Designing a minibinder for a TipAS antibiotic-recognition domain

The target is a TipAS antibiotic-recognition domain-containing protein from Clostridia.

Target sequence: MKSHETEVRSRWGNTDAYREHEQKTKNYTKEKWTETNDGLMAIFAEFAAVKASGARSDSAEAQALAAKLQAHITENYYTCTGEILAGLGKMYVADERFKNNIDKYGKGTAEFASGAIAIFCGNV

Starting binder: MDAVEQMKWLKKNMPAAGMLVAAMLIQAGIEQAKEEAKAKGLSPKEIEEEAEKARKDLMEVFDEIFDDDDDQ

This is the structural model for those sequences.
């Protein structure tokens, strides 16, 4: 099914978000990629630390991290709308690969981040 | 470099972050499919069907790139 594979590959490359992402990143050095990606992963490490401190997903600390995530994606990757951010939060817990990747910072981190994101997106 | 080649590069070089970047691209594609369906005047049910089709298609590429069976 060659036309199906071509269509699916085209979907990834033909979104407005991917075109914006491509423009932002086409001149990224390996150092810039490392800095940007480390900053992304550090936000999830912060979610784990806030959870470990006993804070709830609706806490000021957790809400600030949801806002920080949205801002980091928007600044470095593509314009992360509230609708996109809400869907990301759901995706983090819907597939074990995303969930397990995030949970390496601590068991339940993906669910905690997902809950904080859902509350954050509902308040805007 | 197209989006699939970029994700393969990130998986090889920064796999943990690359997985989250792939999620960003998947979600953006789902949202665009919903917006396109809405612009065509489709019903809420039809919009959700288009979103689900986009999700399945985009996850299929993700599965191929981020499968545990890592080729050398």
């Amino acid at each position: 099914m060659k036309s199906h594979e071509t269509e699916v590959r085209s979907r990834w490359g033909n979104t407005d978000a991917y075109r914006e992402h491509e423009q932002k990143t086409k001149n990224y050095t390996k150092e810039k990629w490392t800095e940007t990606n480390d900053g992304l992963m550090a936000i999830f490490a912060e979610f784990a630390a806030v959870k470990a401190s006993g804070a709830r997903s609706d806490s000021a600390e957790a809400q600030a991290l949801a806002a920080k995530l949205q801002a980091h994606i928007t600044e470095n990757y593509y314009t992360c709308t509230g609708e996109i951010l809400a869907g990301l939060g759901k995706m983090y817990v819907a597939d074990e690969r995303f969930k397990n990747n995030i949970d390496k910072y601590g068991k339940g981190t993906a669910e905690f981040a997902s809950g904080a994101i859902a509350i954050f997106c509902g308040n805007v | 470099m197209d989006a699939v080649e970029q994700m393969k590069w990130l998986k090889k070089n920064m796999p943990a972050a690359g997985m989250l970047v792939a999620a960003m691209l998947i979600q953006a594609g789902i949202e665009q499919a919903k917006e396109e369906a809405k612009a065509k005047g489709l019903s809420p049910k039809e919009i959700e069907e288009e979103a689900e089709k986009a999700r399945k298609d985009l996850m299929e590429v993700f599965d191929e790139i981020f499968d545990d069976d890592d080729d050398q």

Every structure and outcome here is a computed prediction, untested at the bench.

1. What does I26M/Q27E do to binding? It leaves predicted binding about the same. The binder's Met26 keeps isoleucine's contacts with target Trp12 and Met91 and also reaches Phe98. Glu27, close to glutamine in shape, lies against the same target residues: Ile84, Gly87, Leu88 and Met91. Both edits seem tolerated, but the starting design remains the current lead.

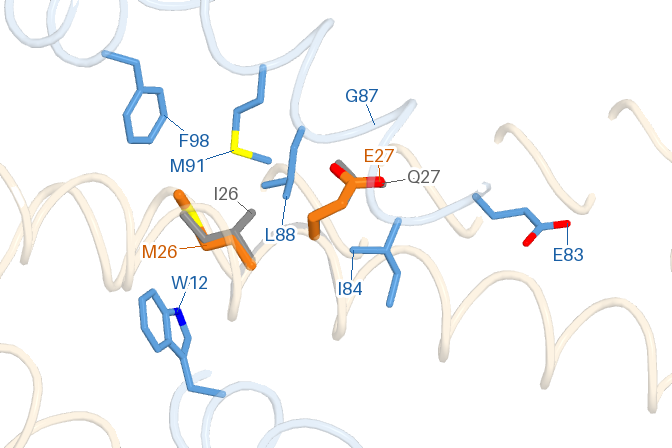
Q27E and I26M near target Trp12, Ile84, Met91 and Phe98, with old side chains in gray, new ones in orange and target residues in blue. Here and below, any dashes link polar atoms that lie close in one sampled model; the text goes by what most predictions agree on, which may be fewer bonds.

2. Is L20N/I26V/Q27F/E31V enhancing, neutral or detrimental for affinity? Detrimental, by prediction, so the edits are dropped. Binder Asn20 hydrogen-bonds to target Tyr92 but gives up leucine's contacts with Met41, Phe44 and Ile102. Val26 loses target Met91 and Phe27 loses target Ile84, while Val31 keeps its neighbors. A polar amide in a greasy pocket is a likely cost, though any of the edits could contribute.

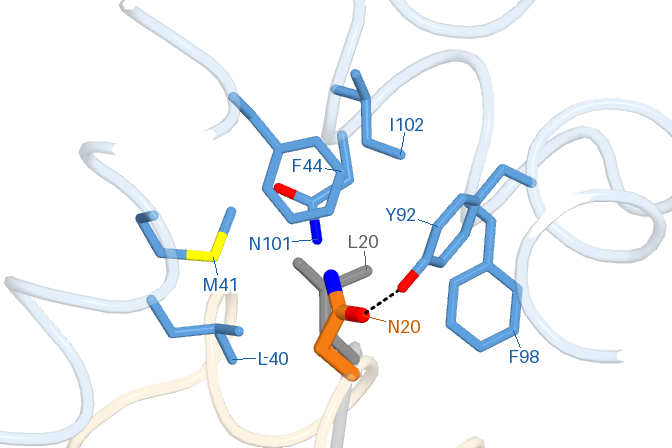
L20N among target Leu40, Met41, Phe44, Tyr92 and Ile102.

3. Is binding up, down or flat after Q6F/D57Y? About flat in the prediction, and the current lead stays. Binder Phe6 still touches target His21 and Trp33 but cannot make glutamine's hydrogen bond to His21. Tyr57 trades a salt bridge with target Arg11, and a likely repulsion from Glu7, for packing along Glu7, Val8 and Arg11. Gains and losses may cancel.

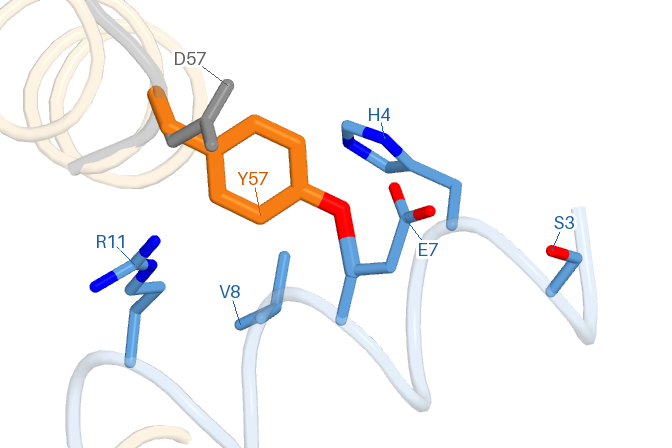
D57Y beside target Glu7, Val8 and Arg11.

4. Does A3L/L58W improve affinity for the target? No, predicted affinity is steady, and neither edit is kept. Binder Leu3 extends to target His21, while Trp58 meets the same target Arg11 and Trp12 that leucine did. Backbone hydrogen bonds to target Tyr18 and Trp12 disappear, so the extra bulk seems to reshuffle contacts without improving the fit.

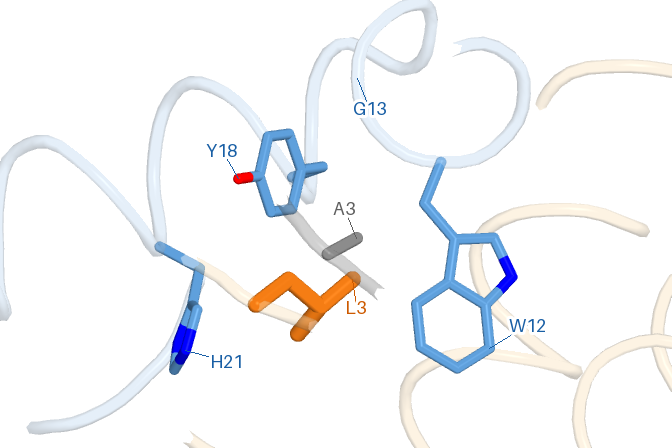
A3L beside target Trp12, Tyr18 and His21.

5. How does Q6F/V21I/I26F/D57E affect binding? It is predicted to impair binding and is set aside. Binder Phe6 again forfeits the hydrogen bond to target His21, Ile21 adds target Asn37, and Glu57 preserves the salt bridge to target Arg11. Phe26 only grazes target Trp12 and Met91, where isoleucine sat closely. Since Phe6 is tolerated in variant 3, a poorly fitting ring at 26 is a more plausible suspect.

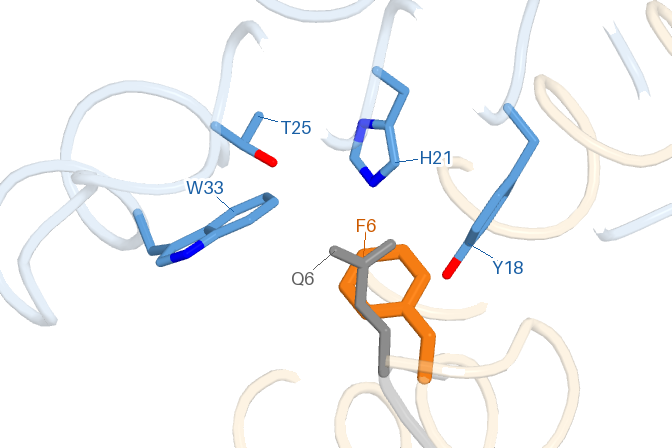
Q6F near target Tyr18, His21 and Trp33.

6. Does N13L/A23V count as enhancing, neutral or detrimental? Enhancing, in the model, and it becomes the current lead. Binder Leu13 rests against target Lys30, which asparagine hardly reached. Val23 keeps alanine's contact with target Phe98 and adds Met91. Both edits add nonpolar surface, which may outweigh a few contacts lost elsewhere, but their contributions cannot be separated.

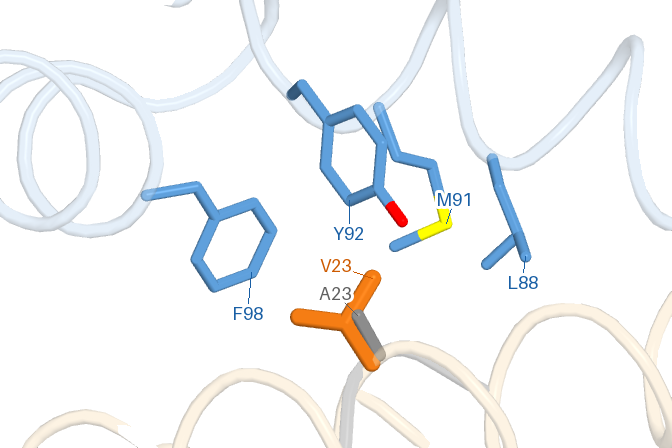
A23V facing target Leu88, Met91, Tyr92 and Phe98.

7. Up, down or flat: where does L10Y/A22S/I26A/F62M send binding? Far down, by prediction, so the current lead holds. Binder Tyr10 gains a hydrogen bond to target His21, but each other edit loses a partner on the target: Ser22 lets go of Trp12, Ala26 of Met91 and Met62 of Arg97. Thinner packing in several places probably costs more than the new bond returns.

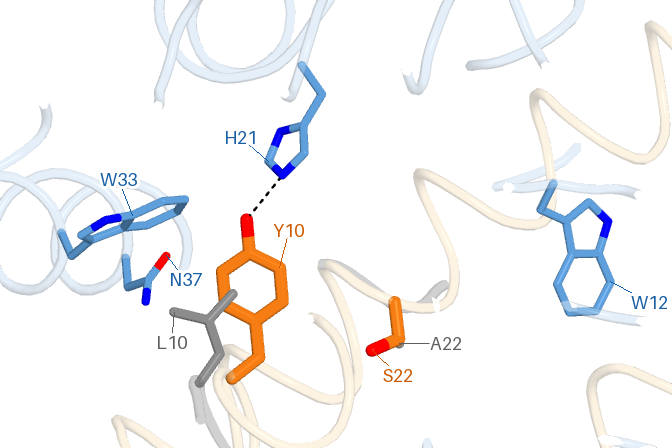
L10Y and A22S with target Trp12, His21 and Trp33.

8. Does A17K/F66Y raise affinity? No, computed affinity drops, and the pair is discarded. Binder Lys17 keeps alanine's contacts with target Asn37 and Met41 and adds a salt bridge to Asp38. Position 66 has no lasting contact with the target either way. The contacts do not explain the loss, though lysine may be hard to accommodate where alanine fits.

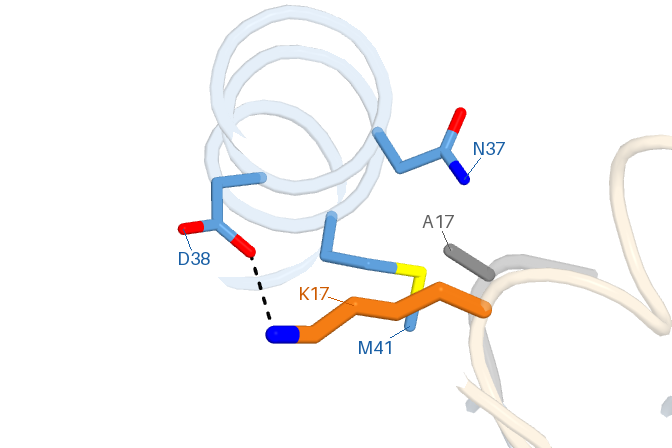
A17K beside target Asn37, Asp38 and Met41.

9. What happens to binding with W9Y/V23F? It is predicted to weaken, leaving the current lead in place. Binder Tyr9 still meets target Trp33, with a smaller ring, and Phe23 still meets target Met91 and Phe98. However, binder Met59 loses its contact with that same Phe98. One reading is that phenylalanine overfills a space that suits valine.

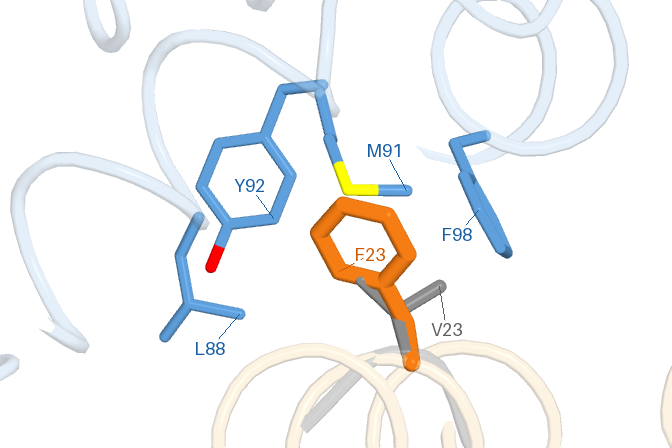
V23F facing target Met91, Tyr92 and Phe98.

10. Is the effect of L20P/E64A enhancing, neutral or detrimental? Strongly detrimental to predicted affinity, so it is not carried forward. Binder Pro20 retains target Met41 but no longer reaches Phe44 or Ile102. Proline also lacks the backbone NH that a helix uses for hydrogen bonding. Ala64 removes a negative charge near target Glu5, which should be harmless, making proline the likelier cause.

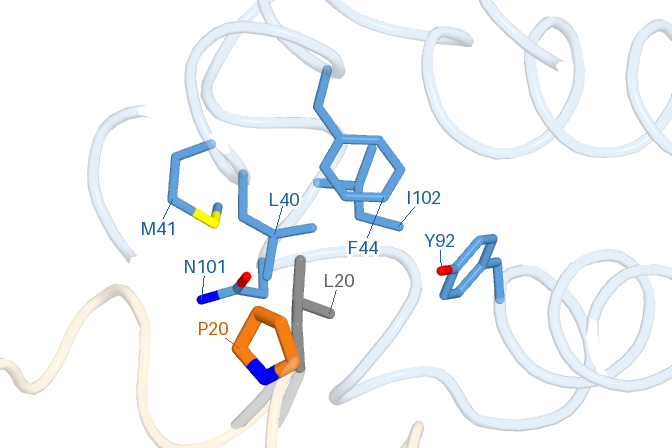
L20P among target Met41, Phe44 and Ile102.

11. Does binding go up, go down or stay flat with A17N/V23A? Down, in the prediction, and the current lead stands. Binder Asn17 adds a hydrogen bond to target Asp38, while the return to Ala23 surrenders target Met91. Binder Leu25 and Ala28 also part from target Tyr78. This fits a preference for valine at 23, alanine at 17, or both.

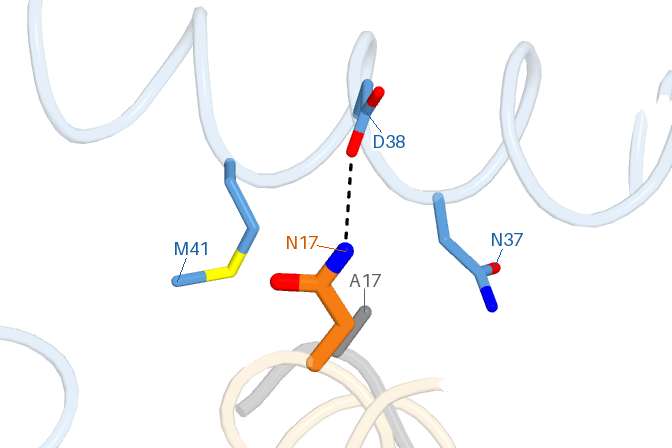
A17N beside target Asn37, Asp38 and Met41.

12. Does A16N/Q27Y give higher affinity? No, modelled affinity falls, and both edits are left behind. Binder Asn16 keeps the backbone hydrogen bond to target Asn101 and adds a bond to Lys104. Tyr27 loses target Ile84, just as Phe27 does in variant 2, and binder Ile26 loses target Met91. The repeat suggests that an aromatic ring at 27 sits poorly against this target helix.

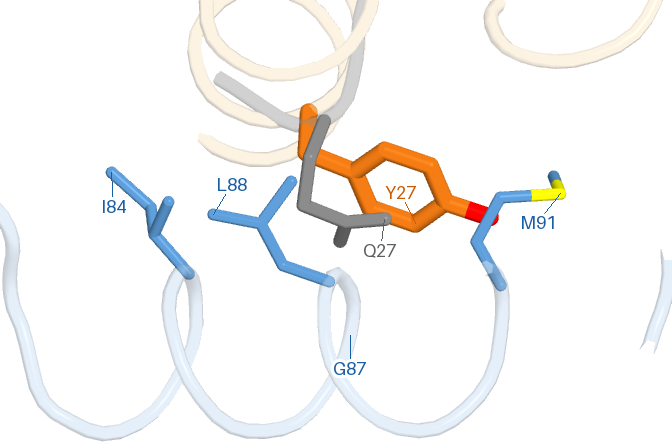
Q27Y along target Ile84, Gly87, Leu88 and Met91.

13. What does L20M/E31Y/D63N/F66Y do to binding? It enhances predicted binding, and all four edits join the current lead. Binder Met20 keeps target Met41, Phe44 and Ile102 and adds Tyr92, perhaps because its flexible chain follows the pocket better. Tyr31 stays against target Glu83 and Ile84 without glutamate's negative charge. Asn63 holds target Arg97 by a hydrogen bond in place of a salt bridge, and Tyr66 remains off the interface. Positions 20 and 31 offer plausible explanations, but neither is tested alone.

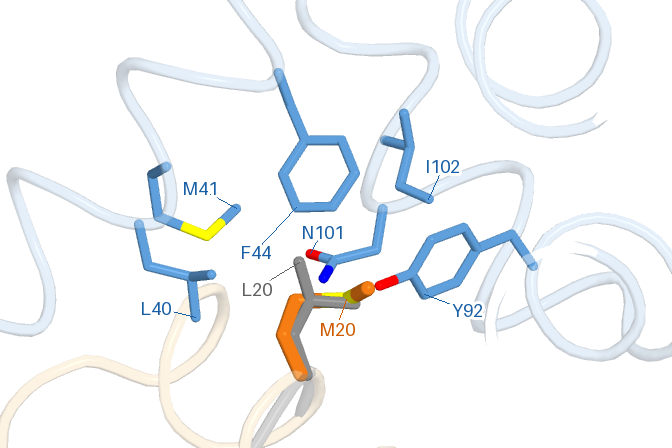
L20M among target Met41, Phe44, Tyr92 and Ile102.

14. How should A3E/A17G be classed: enhancing, neutral or detrimental? Detrimental, as computed, so the current lead is unchanged. Binder Glu3 stays beside target Trp12 and Tyr18 and hydrogen-bonds to the backbone of Gly13. Gly17, lacking alanine's methyl group, only brushes target Asn37 and Met41. That lost packing, along with glycine's tendency to loosen helices, may account for the drop.

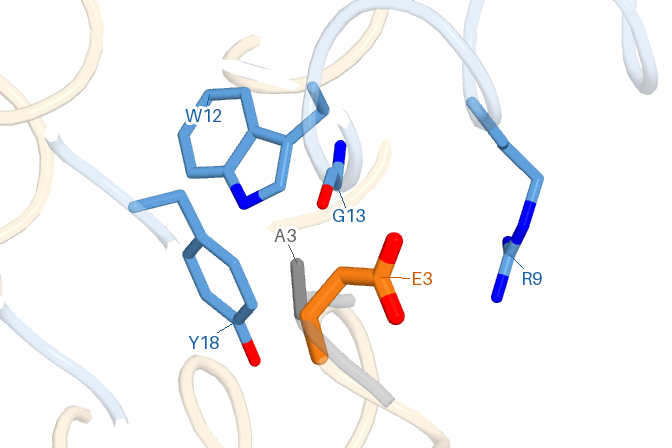
A3E near target Trp12, Gly13 and Tyr18.

15. After Q6H/K8R, is binding up, down or flat? Up, by prediction, making this variant the current lead. Binder His6 preserves glutamine's hydrogen bond to target His21 and its contact with Trp33, and adds Tyr18. Histidine may suit this aromatic patch by offering both a ring and a polar group. Arg8 makes no stable contact, whereas Lys8 sat near the positive target Arg9, so reduced repulsion could also help.

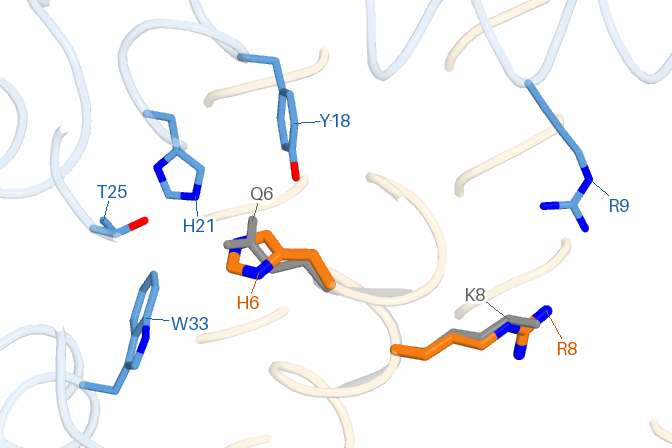
Q6H and K8R with target Arg9, Tyr18, His21 and Trp33.

16. Does H6W/E64Y improve affinity? No, predicted affinity drops sharply, and the edits are rejected. Binder Trp6 touches target His21 and Trp33 but loses the hydrogen bond and the Tyr18 contact, while binder Leu10 comes away from Trp33. Tyr64 gives up the salt bridge that Glu64 makes with target Arg9 in the current lead and only skims Glu5. An oversized ring and a lost charge pair could both matter.

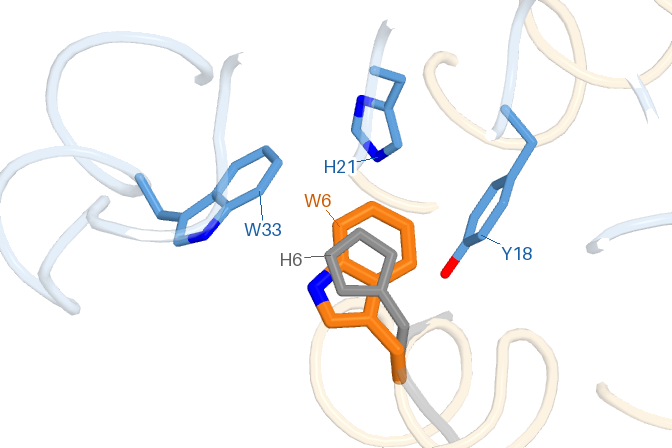
H6W beside target Tyr18, His21 and Trp33.

17. What is the effect of L13Y/E50W on binding? Predicted binding is essentially unchanged, so the current lead stays. Binder Tyr13 still lies against target Lys30 and adds hydrogen bonds to its backbone and to Thr34. Trp50 loses glutamate's faint contact with target Arg11, and binder His6 slips off target Tyr18. The new bonds may do little more than replace bonds to water.

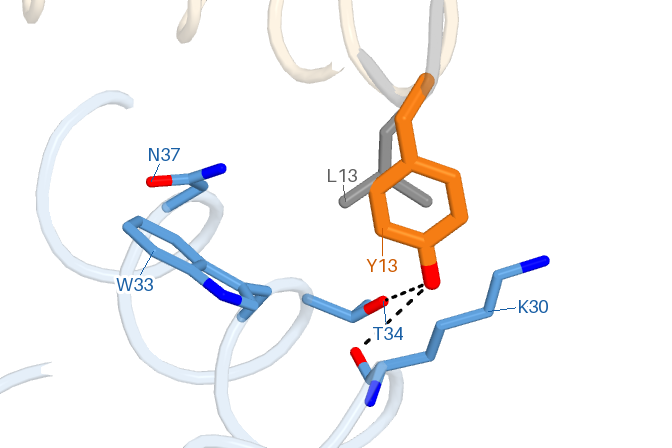
L13Y near target Lys30, Trp33 and Thr34.

18. Is A3I/M20T/Y31R/F62Y enhancing, neutral or detrimental? Strongly detrimental in the model, and it is not kept. The binder shifts on the target, with Thr20 leaving methionine's pocket for target Ile73, Tyr77, Tyr78 and Leu88. Arg31 scarcely reaches target Glu83, Tyr62 exchanges target Arg97 and Phe98 for Met91 and Asp95, and Ile3 adds target Arg9 and Gly13. Losing the long nonpolar anchor at 20 may drive the shift, though the rearrangement makes blame hard to assign.

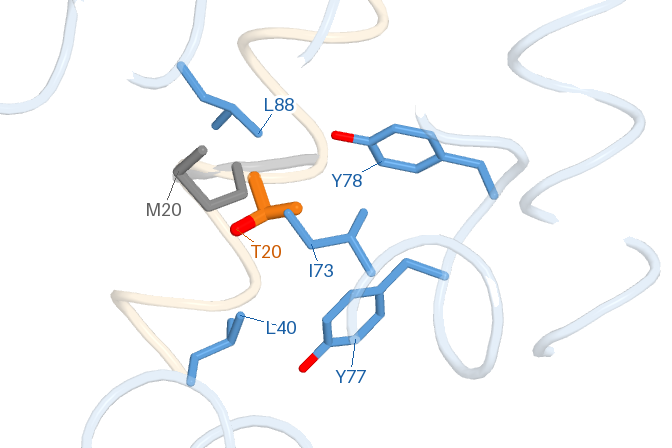
M20T near target Ile73, Tyr77, Tyr78 and Leu88, with the old binder laid onto the new pose.

The best design overall is variant 15, which carries Q6H/K8R/N13L/L20M/A23V/E31Y/D63N/F66Y and is predicted to bind far better than the start.

Final binder: MDAVEHMRWLKKLMPAAGMMVAVMLIQAGIYQAKEEAKAKGLSPKEIEEEAEKARKDLMEVFNEIYDDDDDQ

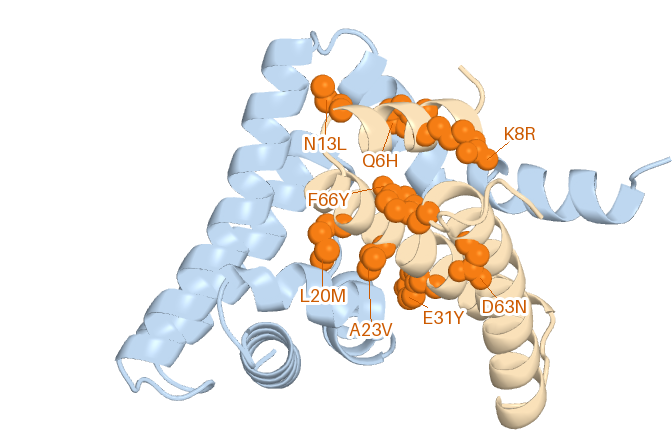
The whole final complex, with the target in pale blue, the binder in pale orange and side chains that differ from the start as orange spheres.

So what does this target want from a binder? Every variant combines edits, so the preferences at single positions are inferences. The predictions favor a largely nonpolar face on the binder's second helix, with methionine or leucine at 20 reaching target Met41, Phe44 and Ile102. Binder Met24, never edited, sits among target Leu40, Ile73, Tyr77, Tyr78 and Leu88. Around these anchors, size appears to matter: alanine at 17, valine at 23, isoleucine or methionine at 26, and glutamine or glutamate at 27. Tyrosine at 31 offers an uncharged surface to target Glu83 and Ile84.

On the first helix, the predictions favor histidine at 6, which hydrogen-bonds to target His21 while touching Tyr18 and Trp33, and leucine or tyrosine at 13 against target Lys30. On the third, the best design keeps Leu58 and Val61 against target Trp12, and Met59 and Phe62 against target Phe98, with acidic or polar partners for target Arg9, Arg11 and Arg97.

The predictions disfavor short polar residues or proline at 20, aromatic rings at 23, 26 or 27, smaller residues at 26, glycine or larger polar residues at 17, and tryptophan at 6. They also caution against chasing polar contacts, since several variants gain a hydrogen bond or salt bridge and are still expected to bind more weakly.